A binder for the DUF7079 domain-containing protein from Deinococcus faces a mixed chemical problem. The site combines acidic and basic side chains with exposed tryptophans and loop backbone. Covering the nonpolar surfaces is generally favorable, but any polar group that loses water in the process needs a new partner.

The target sequence is: MALVLPPPELARRRPVWAALSALFLDSELGEADYLHIARVLHGSGYAPDEWRIILRTEVAPVVGGNLWSVAGEWAGFDGVWLETRVLGRAPRATLEGRWALRRIAPDLDRLEQVYREEHARS

The starting minibinder, of 87 residues, is: MERFKTKNSTIDVDFNDDDTVTVTITKNGKLYTAIVDLDGEDHTQLPGDPNSKFKVKKADDGTYDLYIYHRPDKEAPWMFKVLKITR

Structure prediction before any mutation:
């Protein structure tokens, strides 16, 4: 069963997928990267509970395996590929995705801190 | 031997006596090794991983550029990073 989103929701979701996928790259994120991700999340209008669900059920299952790939993607996931793979699944947590989220937990904690400190919500 | 680090891996490059380099990637406690021709025409696939490959090109200044290619699956475009390597 594929993920089905109306066109306005797809447009809203697409930048969120790309931003959250950066947590799974084989490169260290700096403060500017966390700020960028946080600003995308704020601009999306998704509440924290909503983008956490998107991360757990849509993004991590698709890109979490990058942490275990030999060479690993470190420059960024191709946007068309990412969207196609996310849309090709029903949203659900997977065991691999949960392990990936546990592996990147310090990075996610930093993102959550930067998100909270970023005052783009209004 | 030159050593490069990514977030989750270490990449060691050793020049051999036969116009090749040995590229060793250490990730999650495992080692993966490819032997890559210096200035070769073809890519060298990492043994056992169709989604990783390498190429070395000689630069105009006599140094070498190691291209490391990766894709998340066979339907993704190849992405790559270049590492400057010297003897």
């Amino acid at each position: 069963m594929a993920l089905v989103l109306p066109p306005p929701e797809l447009a809203r979701r697409r930048p969120v997928w790309a931003a959250l996928s950066a947590l799974f790259l084989d490169s260290e994120l700096g403060e500017a990267d966390y700020l960028h991700i946080a600003r995308v999340l704020h601009g999306s209008g998704y509440a924290p509970d909503e983008w956490r669900i998107i991360l757990r059920t849509e993004v991590a299952p698709v890109v979490g395996g990058n942490l275990w790939s030999v060479a690993g993607e470190w420059a960024g996931f191709d946007g068309v590929w990412l969207e196609t793979r996310v849309l090709g699944r029903a949203p659900r947590a997977t065991l691999e995705g949960r392990w990936a989220l546990r592996r990147i937990a310090p990075d996610l904690d930093r993102l959550e801190q930067v998100y909270r400190e970023e005052h783009a919500r209004s | 031997m030159e050593r490069f680090k990514t977030k989750n891996s270490t990449i060691d490059v050793d020049f051999n006596d036969d116009d090749t380099v040995t590229v060793t990637i250490t990730k999650n406690g495992k080692l993966y090794t490819a032997i890559v021709d210096l200035d070769g025409e073809d890519h060298t696939q990492l043994p056992g991983d169709p989604n990783s490959k390498f190429k070395v090109k000689k630069a105009d200044d006599g140094t070498y550029d190691l291209y490391i290619y990766h894709r998340p699956d066979k339907e993704a475009p190849w992405m790559f990073k270049v590492l400057k390597i010297t003897r």

All structures and effects described here come from computational prediction, and none has been measured. Each trial makes replacements in the template, meaning the best design so far, and is compared with it. Because the replacements come in pairs, their separate contributions can only be inferred.

The first trial, T6->D with A76->M, ranks far worse. In the template, loop residue T6 hydrogen-bonds to target D26 and rests on target W74, while A76 lies against target W81. Aspartate could repel D26 and methionine could crowd W81, but the variant's placement is too uncertain to support either explanation.

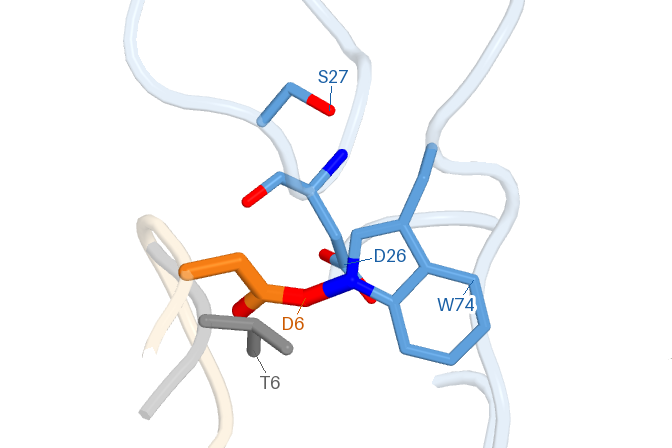
T6->D is shown near target D26, S27 and W74, with the old side chain gray, the new one orange and target residues blue, as in all the close-ups. Dashes in these pictures mark polar contacts in a single prediction; the text follows the consensus of the predictions, so the two can differ.

T6->S with N8->Y ranks better. The smaller S6 keeps the hydrogen bond to target D26 and packs there instead of on W74. Y8 gives up the asparagine's side-chain hydrogen bonds to target D26 and R103, retains the backbone bond to D26, and extends its packing to L67 and R103. An aromatic ring plausibly suits this leucine and arginine surface. Binder S9 also gains a hydrogen bond to target D26, and binder K27 a salt bridge. This design becomes the template.

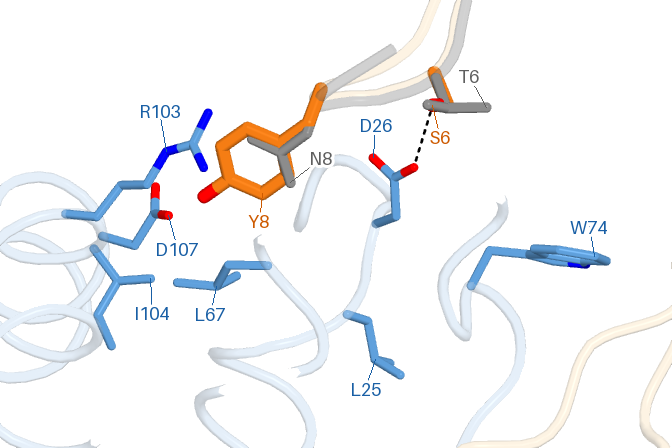
N8->Y and T6->S appear with target D26, L67, W74 and R103.

Combining K7->S with H70->P is predicted to be strongly deleterious. K7 spans target D26, S27 and E28 and forms a salt bridge with D107; serine reaches only S27 and E28. On the binder's sixth strand, proline loses the histidine's hydrogen bonds to target E73 and much of its packing, although its backbone bonds to target S69. The whole binder shifts, suggesting that these losses disturb its seating.

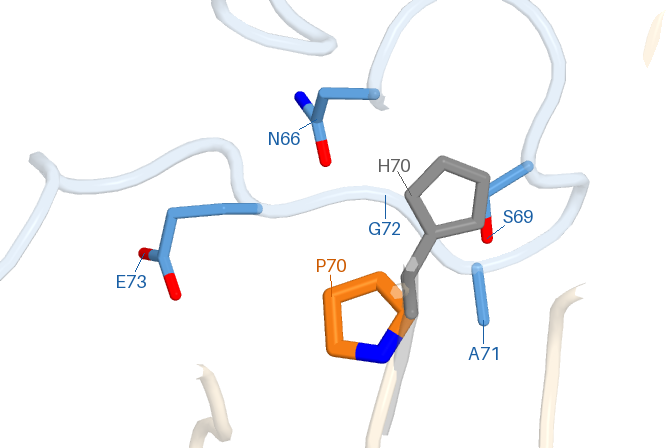
H70->P is drawn near target S69, G72 and E73, with the old binder superimposed on the new pose.

The next trial, N28->F with Y32->L, is predicted to be neutral. In its loop, F28 exchanges a hydrogen bond to target R103 for packing on L67 and R103. On the fourth strand, L32 touches target V70 as tyrosine does. Binder Y8 loses its R103 contact and K7 its backbone bond to target D26, so gains and losses may cancel. The template is retained.

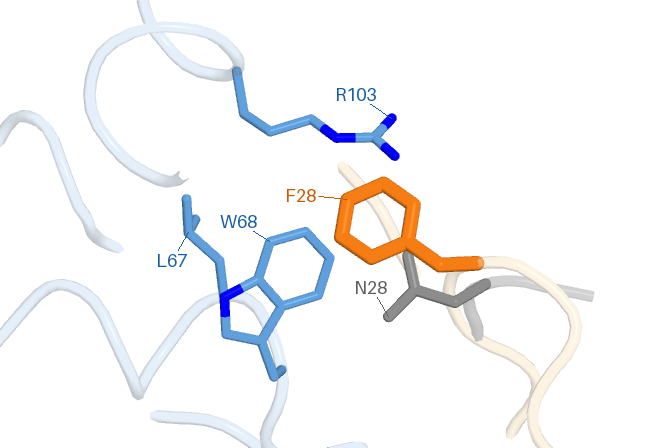
N28->F is shown beside target L67, W68 and R103.

With D49->N and M79->K, the design ranks far better. On the seventh strand, M79 simply packs against target E73. Lysine keeps that packing through its hydrocarbon chain, while its charged tip adds a salt bridge to E73 and a hydrogen bond to the target G76 backbone. Meanwhile, uncharged loop residue N49 settles against target V70, which aspartate only grazes. Either change could contribute, and both enter the template.

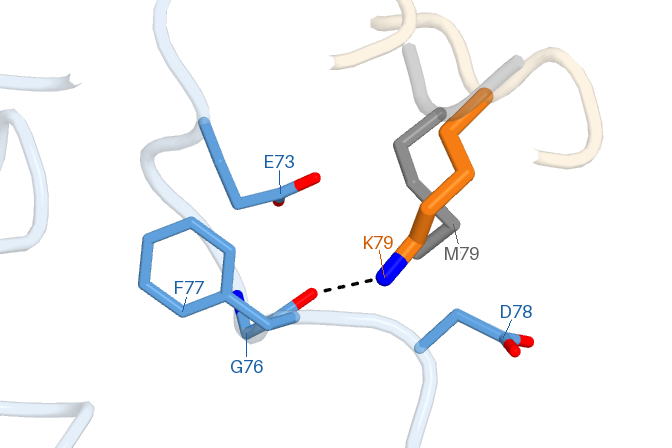
M79->K appears with target E73, G76, F77 and D78.

K7->R with D73->E ranks far worse, although both replacements conserve charge. R7 keeps the salt bridge to target D107 but loses contact with D26. In another binder loop, the new glutamate preserves the aspartate's hydrogen bond to target W81 and salt bridge to R85, while neighboring binder E75 loses its own bridge to R85. Side-chain length and shape may therefore matter alongside charge.

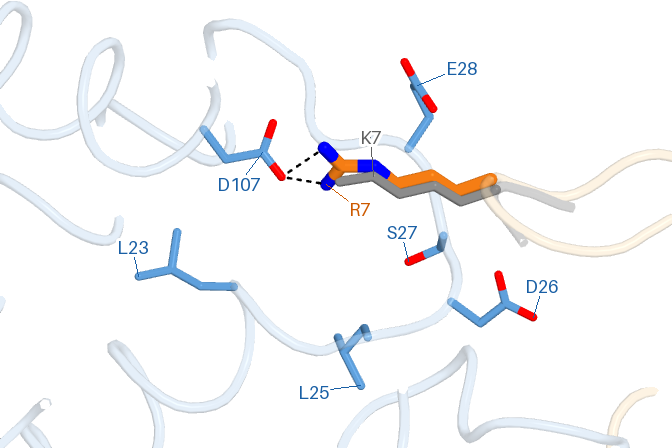
K7->R is drawn among target D26, S27, E28 and D107.

A large deleterious effect is predicted for K7->N with K27->L. N7 retains the contacts with target D26 through E28 but cannot form the D107 salt bridge. On the third strand, K27 pairs with target D26 and hydrogen-bonds to the backbone of N66 and S69. Leucine offers only packing, on target W68 and V70, which probably leaves those polar groups less well satisfied.

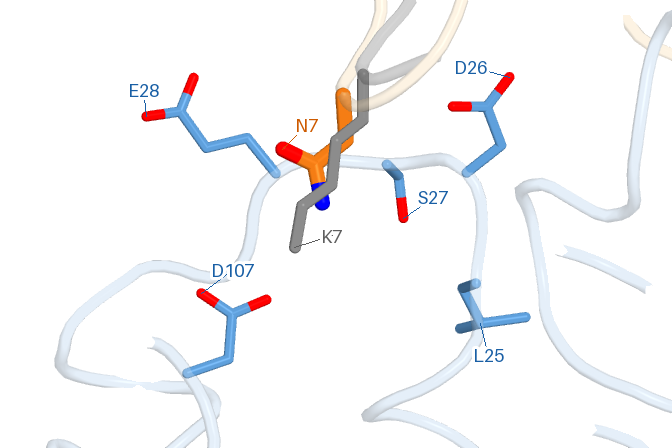
K7->N is shown with target D26, S27, E28 and D107.

The pair N51->M and P77->E also ranks far worse. Loop residue N51 only brushes target A71, whereas P77 rests against target D78. Neither new residue makes a lasting target contact. Glutamate may be unwelcome near D78, and removing proline may loosen the binder loop.

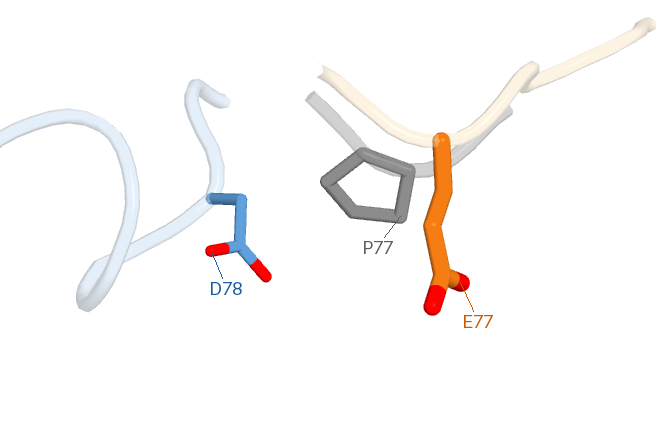
P77->E is drawn near target D78.

S9->D with K79->Y is predicted to be highly deleterious. S9 hydrogen-bonds to target D26; D9 instead places a negative charge beside it, despite gaining a bond to the target A71 backbone. Y79 packs on target E73 and D78 but forfeits the lysine's salt bridge and its bond to G76. Both replacements appear to weaken the match to an acidic surface.

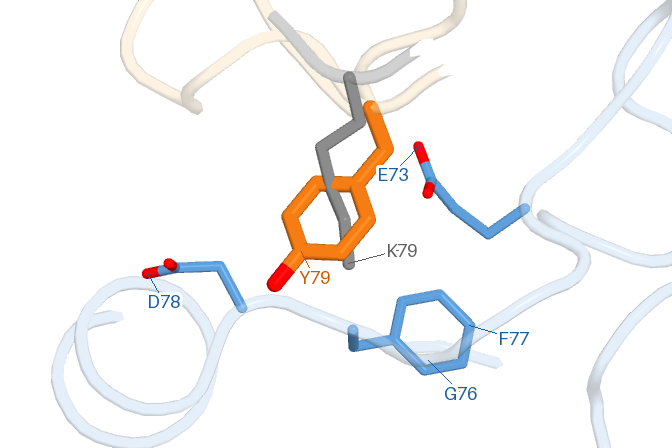
K79->Y appears beside target E73, G76, F77 and D78.

Introducing N28->L and H70->M gives a design that ranks worse. In this template, N28 hydrogen-bonds to target R103 and the L67 backbone; leucine merely packs on L67 and W68. M70 stays against target A71 and W74 but loses E73, the histidine's hydrogen-bond partner. Since F28 is tolerated in an earlier template, position 70 may be the more demanding, though this trial cannot separate them.

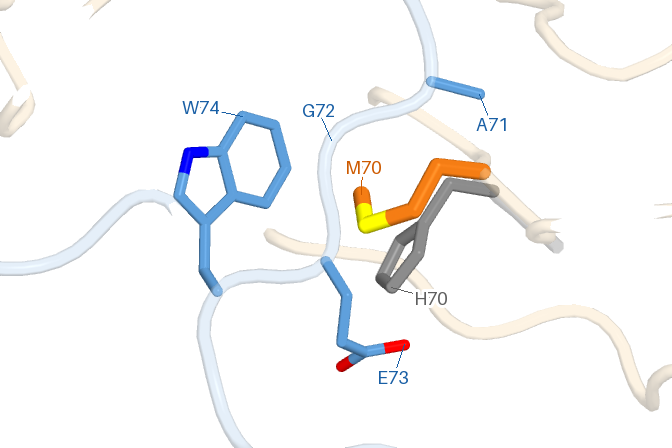
H70->M is shown with target A71, G72, E73 and W74.

Q45->K with L46->I is predicted to be deleterious. Neither residue at loop position 45 has a persistent target contact. L46 packs on target V70, but isoleucine, which branches closer to the backbone, scarcely reaches it. Binder I25 also loses V70, suggesting poorer coverage of this nonpolar side chain.

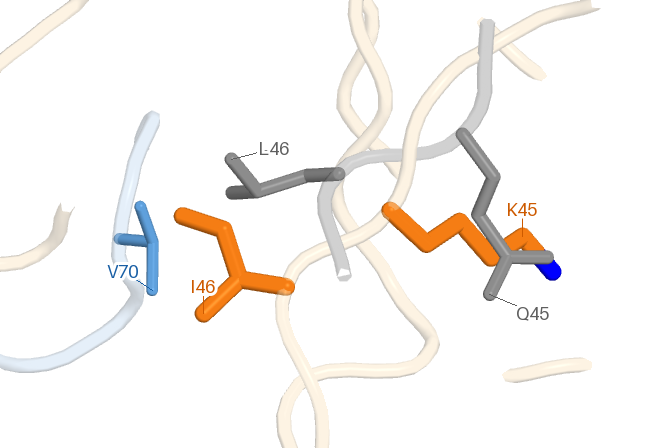
L46->I and Q45->K are drawn with target V70.

The trial of Y8->N with G48->K ranks far worse. Restoring asparagine recovers side-chain hydrogen bonds to target D26 and R103 but surrenders packing on L67 and R103, and binder K27 loses its salt bridge to D26. Loop position 48 stays out of regular contact with the target. The result is consistent with a preference for tyrosine at position 8, although losing glycine could also strain the binder.

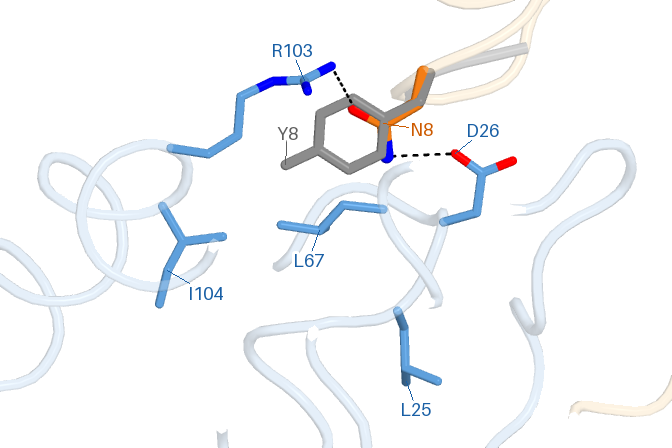
Y8->N appears among target D26, L67 and R103.

K27->M with S52->N is predicted to be strongly deleterious. Methionine preserves the lysine's packing on target W68 and S69 but none of its polar bonds. On the fifth strand, N52 packs on target V70 and bonds to its backbone, where serine only skims A71. That gain evidently fails to compensate, and together with L27 the result points to a need for the charged amine at position 27.

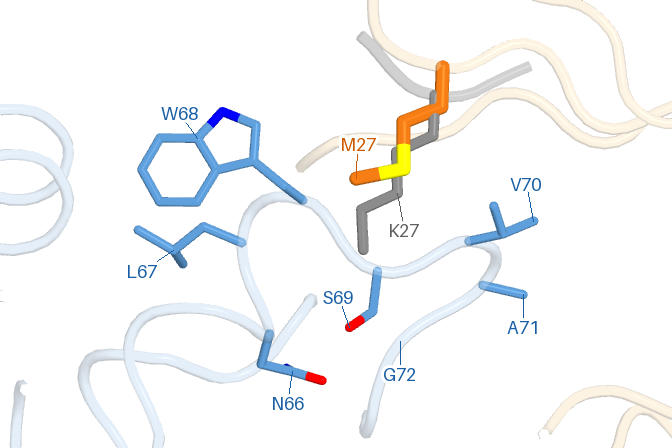
K27->M is shown against the target segment from N66 to G72.

Making Y8->L and K79->I yields a design that ranks far worse. L8 still touches target D26 and L67 but falls short of R103, and the salt bridge from binder K27 to D26 again disappears. I79 keeps only packing on target E73. Like methionine and tyrosine at this position, it lacks the positive charge that seems to suit the glutamate.

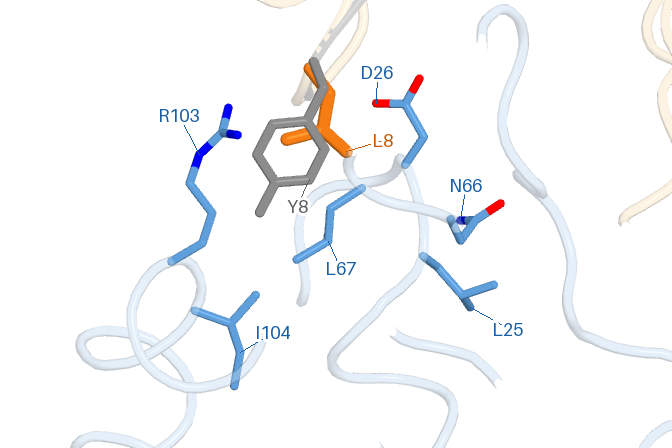
Y8->L is drawn with target D26, L67 and R103.

For R71->Q with P77->I, the predicted effect is large and deleterious. Loop residue R71 has only a marginal contact with target A71, which glutamine loses, and I77 packs on target D78 as proline does. These contacts do not explain the size of the effect; a change in loop conformation is one possibility.

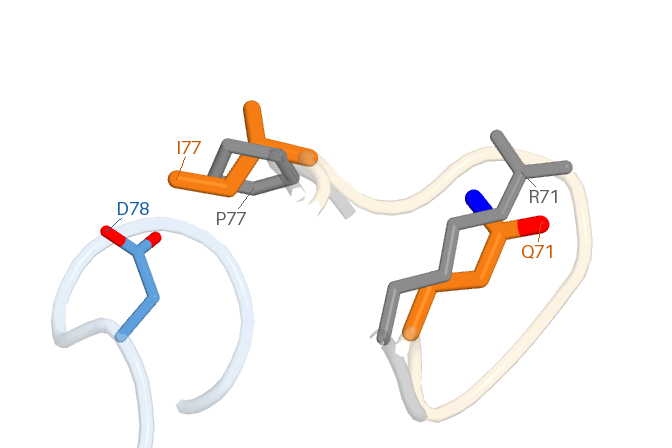
P77->I and R71->Q appear near target D78.

S9->G with P77->A ranks far worse. Glycine loses the serine's hydrogen bond to target D26, and alanine loses the proline's contact with target D78. Both replacements also allow more backbone freedom. Proline's rigidity would be a common explanation for the glutamate, isoleucine and alanine results, although each comes with a second replacement.

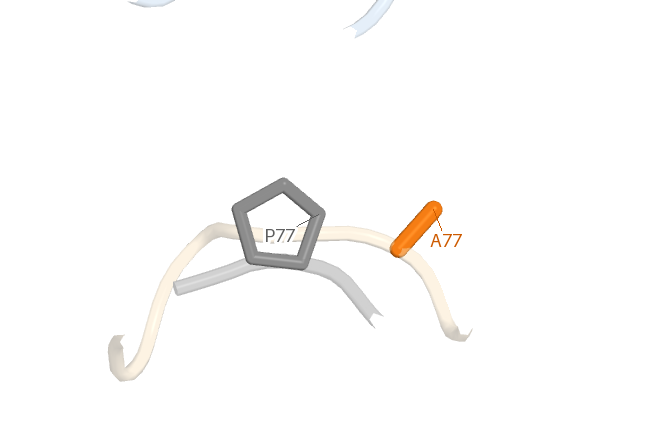
P77->A is shown with the old binder superimposed on the new pose and no target residue near enough to draw.

The best design is thus the template from the fifth trial, carrying T6->S, N8->Y, D49->N and M79->K. It ranks far better than the starting design, and its interface is predicted with confidence.

Its sequence is: MERFKSKYSTIDVDFNDDDTVTVTITKNGKLYTAIVDLDGEDHTQLPGNPNSKFKVKKADDGTYDLYIYHRPDKEAPWKFKVLKITR

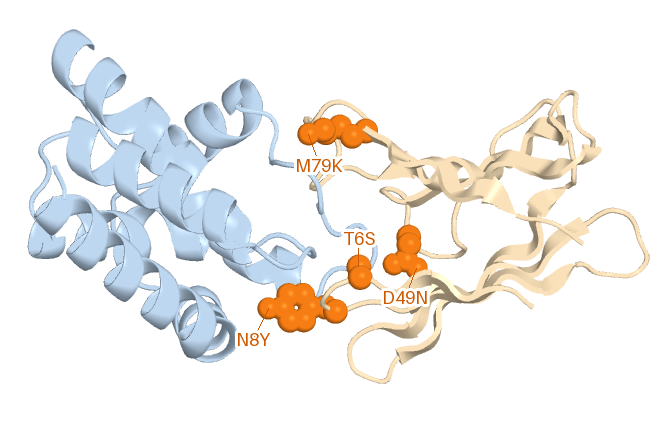
The final complex shows the target in pale blue, the binder in pale orange and the side chains that differ from the start as orange spheres.

The predictions favor a binder that surrounds target D26 with hydrogen-bond donors and positive charge: serines at binder positions 6 and 9, the backbone of positions 7 and 8, and lysine at 27. They also favor lysine at 7 for target D107 and at 79 for target E73 and the G76 backbone. Tyrosine at 8 covers target L67 and R103, while histidine at 70 combines packing with a hydrogen bond to target E73. Binder I25, Y32, L46 and N49 enclose target V70, and positions 28 and 32 appear to allow some variation. Binder D73 and E75 meet target R85, with P77 nearby possibly holding their loop in shape. The changes to avoid, on these predictions, are acidic side chains beside target D26 or D78, uncharged substitutes for the lysines at 7, 27 and 79, and loss of P77. Even conservative replacements at 7, 46 and 73 call for caution, since the modelled fit seems to depend on shape as well as chemical class.